Interviewer: The target is an HNH nuclease domain-containing protein, with this sequence: MSSGTMRSLKRRVTVRDNGCCYVCGGEDADELEHIIPVSQGGSARDLDNLGLIHSEPCHREKTAREAVEGSRRAREKKIQKEDRKR

The starting minibinder is: MSREQERELREELRELLERLGERIEQLERRAAELQRAVREFSRSGGPGRERRRARVRIAAIRYNANVRNIEHISRKIERIIRALQ

Predicted complex (target, then binder):
């Protein structure tokens, strides 16, 4: 994605969200980020899956939360698969 | 506190009240989006259920962020009111 396109998307999301971080709700967030990571099935291009985030500490907190959720889902899928084989 | 300091605090308070109103209107829109996403997920089964689930998650995340922003505004208002006492 070109840098001009990224700046345009960021501008649109900033207006939509009033410059607020989708993690903490605080102002002056300036990084564009996928709310649901693409690796977890989130849309890469849907504006509804894009939000602003503070690079610190909010981005770090999001990454930690995503790691915990990923482990939980993997455990649930394993349990469900085992239940179906019974 | 000087009259100038008090005037500045009262102006900030007016600005915060205006911003609060704007965020409440946004929250109403975010609530409608969440309700719609939930209704679509509940009405439909089969193919596409994972995508509809993701839409509920996104809507909830955005709603919750709006709530947190409103909380920040109300805390600032409280601090200004205390300073004006």
């Amino acid at each position: 994605m070109s840098s001009g396109t990224m700046r345009s998307l960021k501008r649109r999301v900033t207006v939509r969200d009033n410059g607020c971080c989708y993690v903490c709700g605080g102002e002056d967030a300036d990084e564009l980020e996928h709310i649901i990571p693409v690796s977890q099935g989130g849309s890469a291009r849907d504006l509804d899956n894009l939000g602003l985030i503070h690079s610190e500490p909010c981005h770090r907190e999001k990454t930690a939360r995503e790691a915990v959720e990923g482990s939980r889902r993997a455990r649930e899928k394993k349990i469900q698969k085992e239940d179906r084989k019974r | 506190m000087s009259r100038e300091q008090e005037r500045e605090l009262r102006e900030e308070l007016r600005e915060l009240l205006e911003r609060l109103g704007e965020r409440i209107e946004q929250l109403e829109r975010r609530a409608a989006e969440l309700q719609r996403a939930v209704r679509e997920f509940s009405r439909s089964g089969g193919p596409g259920r994972e995508r509809r689930r993701a839409r509920v998650r996104i809507a909830a995340i955005r709603y919750n962020a709006n709530v947190r922003n409103i909380e920040h505004i109300s805390r600032k208002i409280e601090r200004i009111i205390r300073a004006l006492q």

Designer: All structures and binding effects here are computed, not measured.

Interviewer: What does R19K+I61V+R62E do to the binder?

Designer: Predicted affinity is much lower, and no reliable pose emerges. Originally, binder Arg19 pairs with target Glu27, Ile61 rests against target Tyr22 and Ile35, and Arg62 forms a salt bridge with target Asp48. Glu62 may repel that aspartate, though the mutations aren't tested separately. The starting design remains the template.

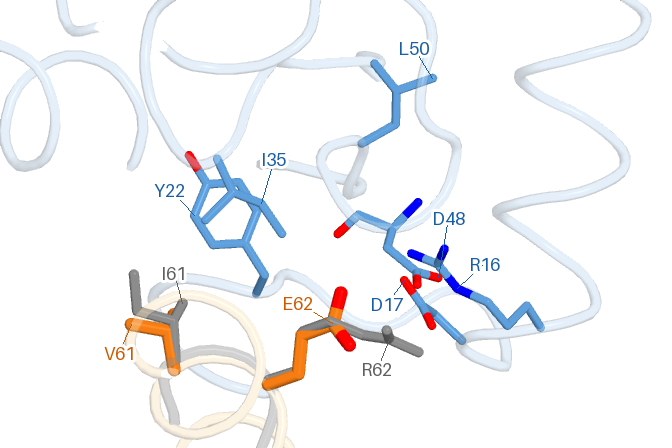
R62E and I61V, overlaid on the earlier pose near target Tyr22, Ile35 and Asp48, with old side chains gray, new ones orange and target residues blue. These views use one predicted model apiece and draw its polar contacts as dashes; the text follows the consensus of the predictions, so the two can differ.

Interviewer: And A54P+R57G+R68E?

Designer: Predicted affinity is lower, with the pose uncertain. In the template, Ala54 grazes target Ile36, Arg57 lies near target Arg73, and Arg68 leans on target Cys24. Proline and glycine could both destabilize the binder's second helix.

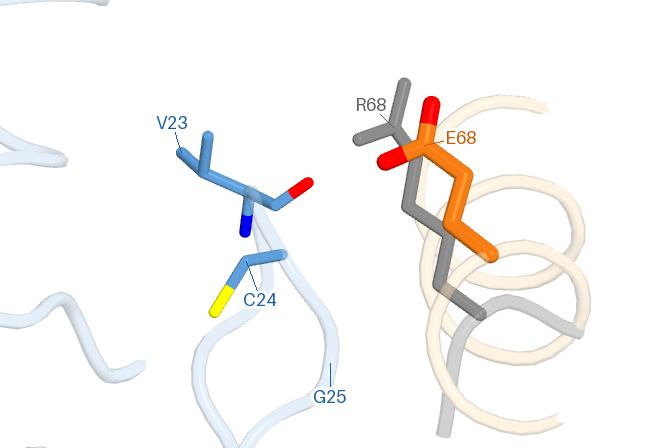
R68E beside target Val23, Cys24 and Gly25.

Interviewer: What about A54I alone?

Designer: It gives higher predicted affinity and becomes the template. Where alanine only brushes target Ile36, isoleucine settles against both Ile36 and Gly41. The larger hydrophobic side chain probably fills space that alanine leaves open.

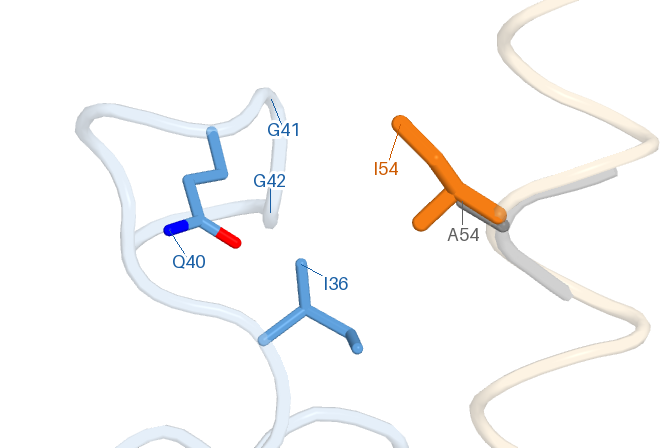
A54I with target Ile36, Gln40 and Gly41.

Interviewer: How does I61T+R62H+R75E+Q85A fare?

Designer: Predicted affinity is higher, so all four carry forward. Thr61 keeps the contacts with target Tyr22 and Ile35. His62 still touches target Ile35, trades the salt bridge to target Asp48 for a hydrogen bond to its backbone, and no longer puts a positive charge near target Arg16. Binder positions 75 and 85 make no lasting contact. Reduced repulsion may help, but no single mutation can take the credit.

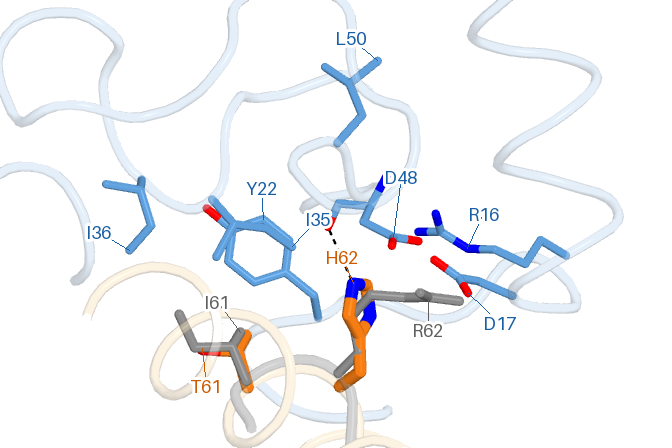
R62H and I61T among target Arg16, Tyr22, Ile35 and Asp48.

Interviewer: What happens with R19N+P47G+H72N?

Designer: This step has lower predicted affinity. Binder position 19 swaps its salt bridge with target Glu27 for a hydrogen bond to target Asn18, while binder Gln26 loses its own bond to Asn18. Asn72 bonds to the backbone of target Cys24 and Gly25 but lacks histidine's snug fit against Gly25. Binder position 47 stays clear of the target. The new bonds apparently don't repay the losses.

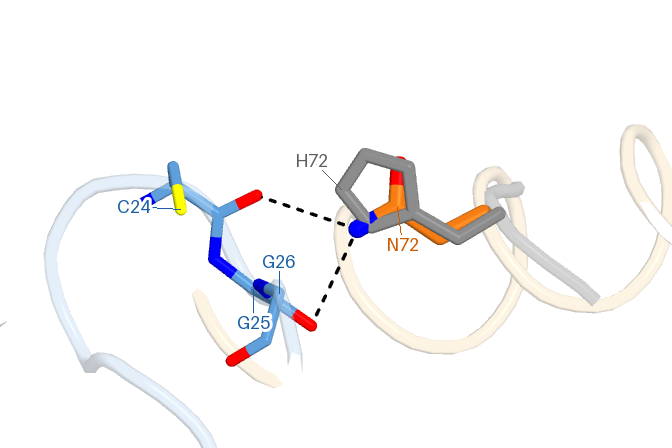
H72N next to target Cys24, Gly25 and Gly26.

Interviewer: And R23Q+G48E+H62N?

Designer: Predicted affinity is far lower, and the binder can't be placed with confidence. The step replaces Arg23, which lies against target Asn18, and His62, which meets target Ile35 and Asp48. Binder Gly48 has no contact to lose, but its flexibility might matter to the loop.

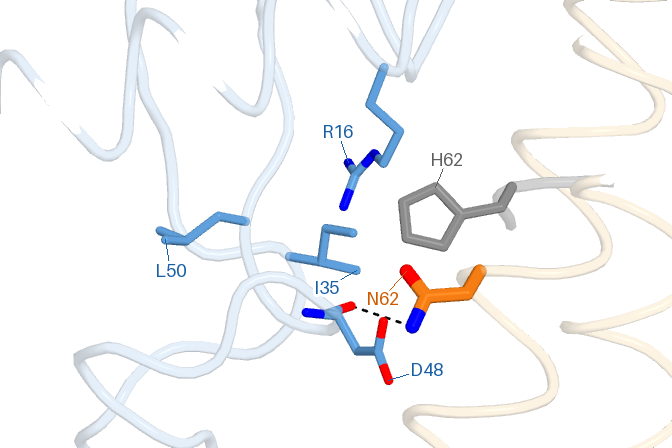
H62N near target Arg16, Ile35 and Asp48.

Interviewer: What comes of R19Q+E50K+R57G+I58E?

Designer: Much lower predicted affinity. Binder positions 19 and 50 lose salt bridges to target Glu27 and Arg73, and 57 and 58 both let go of target Ile36. Glu58 stays against target Asp48, where its charge is probably unwelcome. Binder Arg55 gains a salt bridge to target Asp46, but binder Gln26 loses its bond to target Asn18.

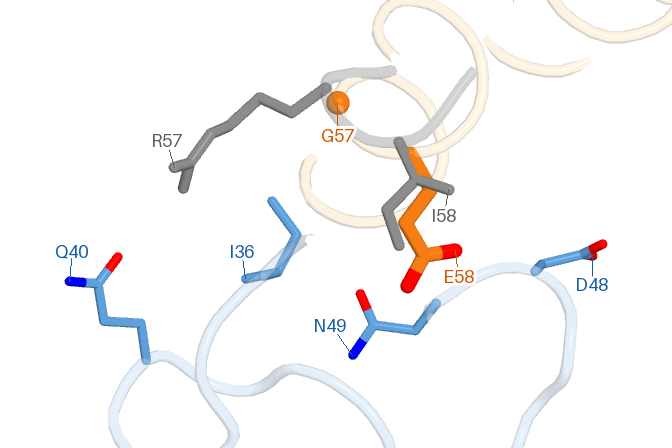
I58E and R57G with target Ile36, Asp48 and Asn49.

Interviewer: What does R19A do by itself?

Designer: Predicted affinity is about the same, so the template stays. Alanine gives up the salt bridge to target Glu27, which suggests that pairing is dispensable and that other mutations drive the earlier losses.

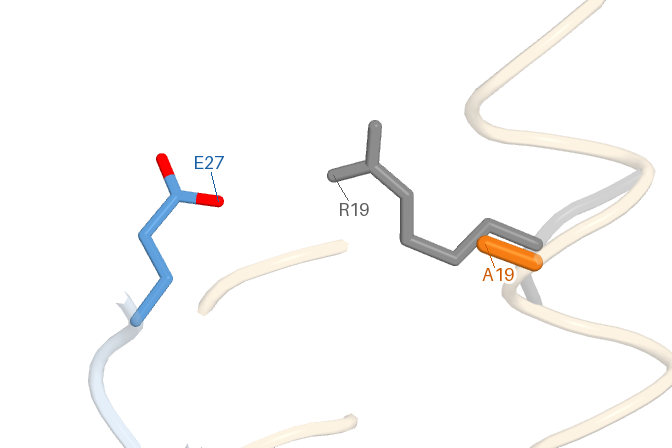
R19A and target Glu27.

Interviewer: How about P47V+I58F+R68Q+N69L?

Designer: Predicted affinity is far lower, with no trustworthy pose. Binder Ile58 normally nestles against target Ile36, Asp48 and Asn49, where phenylalanine may be too bulky. Leucine also can't reproduce Asn69's side-chain hydrogen bond to the backbone of target Gly25, and Arg68's contact with target Cys24 is at stake too.

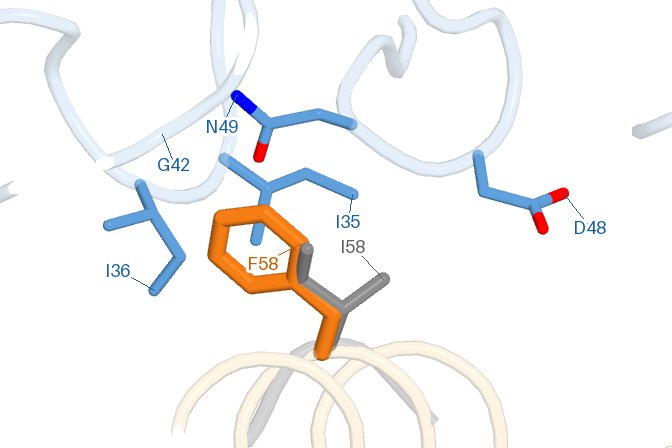
I58F, overlaid on the earlier pose, near target Ile36, Asp48 and Asn49.

Interviewer: And E50P+I54N+H62N?

Designer: They leave predicted affinity much lower. Pro50 drops the salt bridge to target Arg73, Asn54 keeps target Ile36 but loses Gly41, and Asn62 only skims target Ile35 and Asp48, without the hydrogen bond. Binder Ile58 picks up target Ile35, yet the patch seems a poorer fit for these small polar side chains.

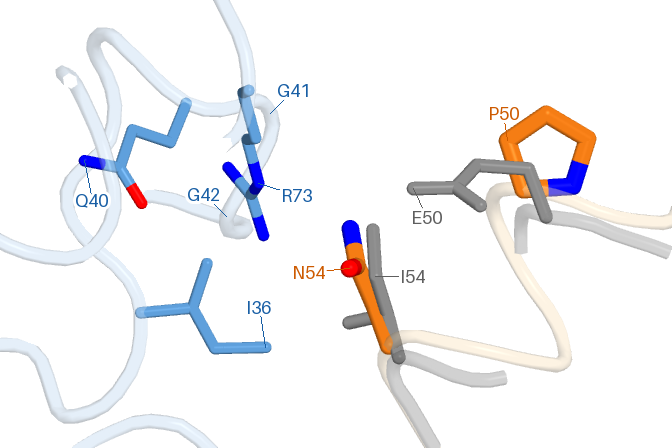
I54N and E50P with target Ile36, Gly41 and Arg73.

Interviewer: What is the effect of H72P?

Designer: Predicted affinity is lower. Histidine's bond to the backbone of target Cys24 and its contact with Gly25 both vanish. Binder Asn69 gains a contact with target Cys20 but loses its bond to Gly25, while binder Arg23 and Lys76 part from target Asn18 and Glu27. Proline probably distorts the helix, spreading the damage.

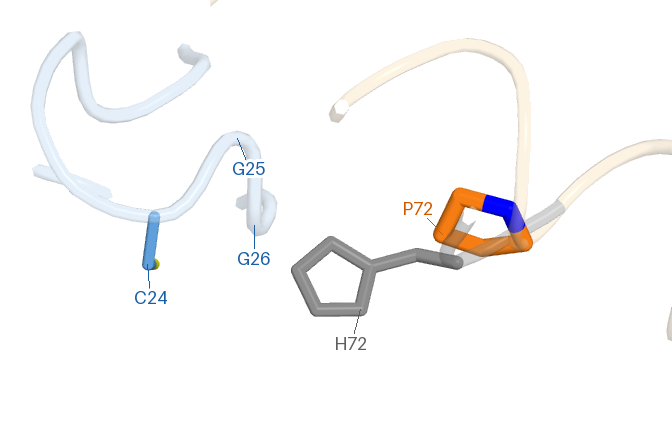
H72P beside target Cys24, Gly25 and Gly26.

Interviewer: And Q5E?

Designer: Predicted affinity is essentially unchanged, and the mutation isn't kept. Neither side chain engages the target from this early spot in the first helix.

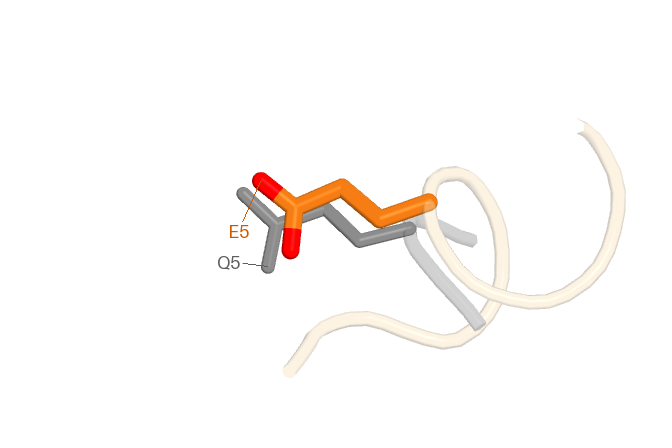
Q5E, with no target residue close enough to draw.

Interviewer: What does E33A+V38I+I81R bring?

Designer: Higher predicted affinity, making this the new template. None of these binder positions holds a contact with the target before or after, so contacts don't explain the gain. An effect on the binder's helices or overall charge is possible.

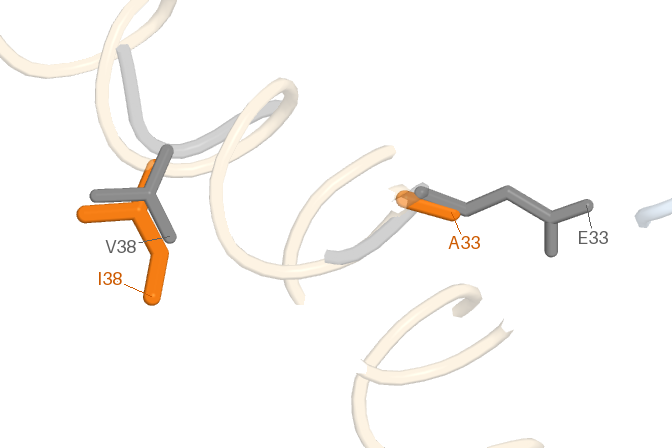
E33A and V38I, with no target residue in range.

Interviewer: What about E15S+A65Q+R68N+H72N?

Designer: Predicted affinity is much lower. Binder Gln65 still touches target Tyr22, and Asn68 keeps target Cys24, adds a bond to the backbone of Val23 and sheds a like charge near target Arg65. However, Asn72 retains only a backbone bond to target Gly25, and binder Arg57 now sits near target Arg73. Binder position 15 makes no contact. Losing histidine's fit, or crowding Tyr22, may contribute.

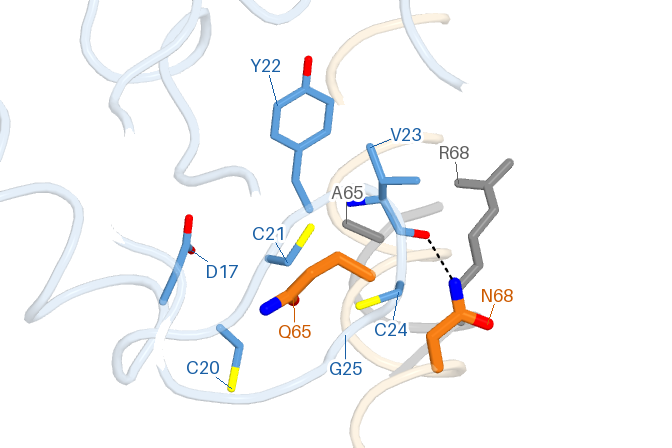
R68N and A65Q along target Tyr22, Val23 and Cys24.

Interviewer: And E8Q?

Designer: Predicted affinity hardly moves, so the template stands. The mutation removes a charge from the first helix at a position with no steady hold on the target.

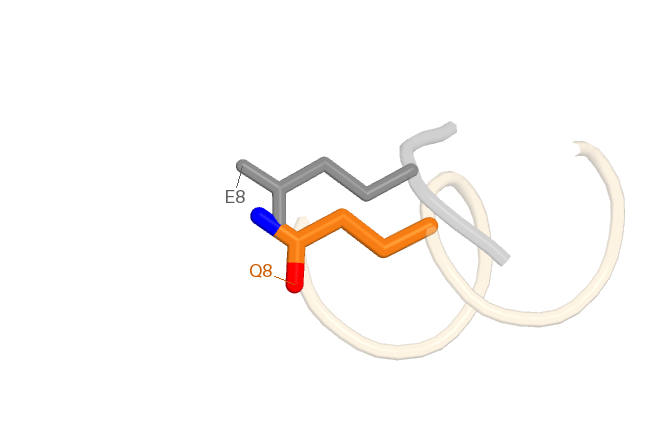
E8Q, with no target residue near enough to show.

Interviewer: How does S2T+R36E+N66S turn out?

Designer: Predicted affinity is about level, and these aren't carried forward. All three binder positions lack lasting target contacts with either side chain, which may be why even a charge reversal is tolerated.

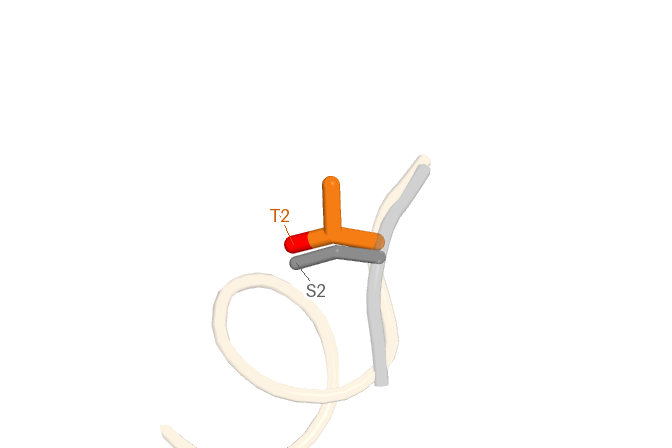
S2T, with the old binder overlaid on the new pose and no target residue in range.

Interviewer: Which design is best overall?

Designer: The one carrying E33A+V38I+A54I+I61T+R62H+R75E+I81R+Q85A. Its predicted affinity is far higher than the starting design's, and its modelled interface is confident. The sequence is: MSREQERELREELRELLERLGERIEQLERRAAALQRAIREFSRSGGPGRERRRIRVRIAATHYNANVRNIEHISEKIERIRRALA

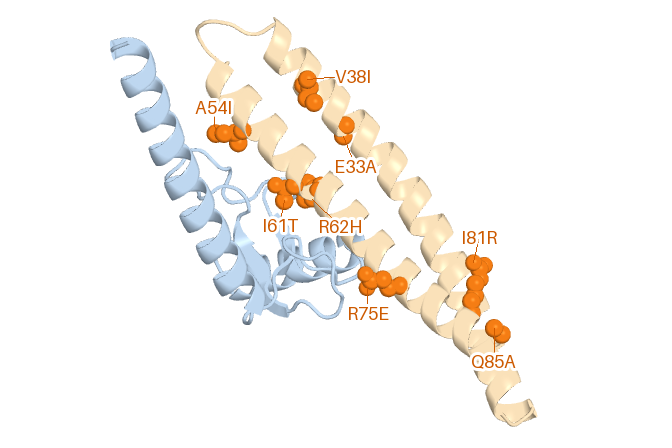
The final complex, with the target pale blue, the binder pale orange and the mutated side chains as orange spheres.

Interviewer: What does this target want from a binder?

Designer: The predictions favor an unbroken second helix spanning two patches. At target Ile35, Ile36, Gly41 and Asp48, they favor hydrophobic isoleucine at binder 54, the one gain isolated to a single mutation, alongside Arg57, Ile58, a compact Thr61 and a hydrogen-bonding His62.

Along target Tyr22 to Gly25, they favor a small Ala65, Arg68 against Cys24, and Asn69 and His72 bonding to the target's backbone. From the binder's first helix, Arg23 and Gln26 meet target Asn18, and Arg30 pairs with target Asp17. Binder Arg19 appears optional.

The predictions argue against proline at binder 72. Less firmly, since the evidence comes from combined mutations, they discourage other helix breakers at the interface, acidic side chains facing target Asp48, an aromatic ring at binder 58, and asparagine at binder 54, 62 or 72.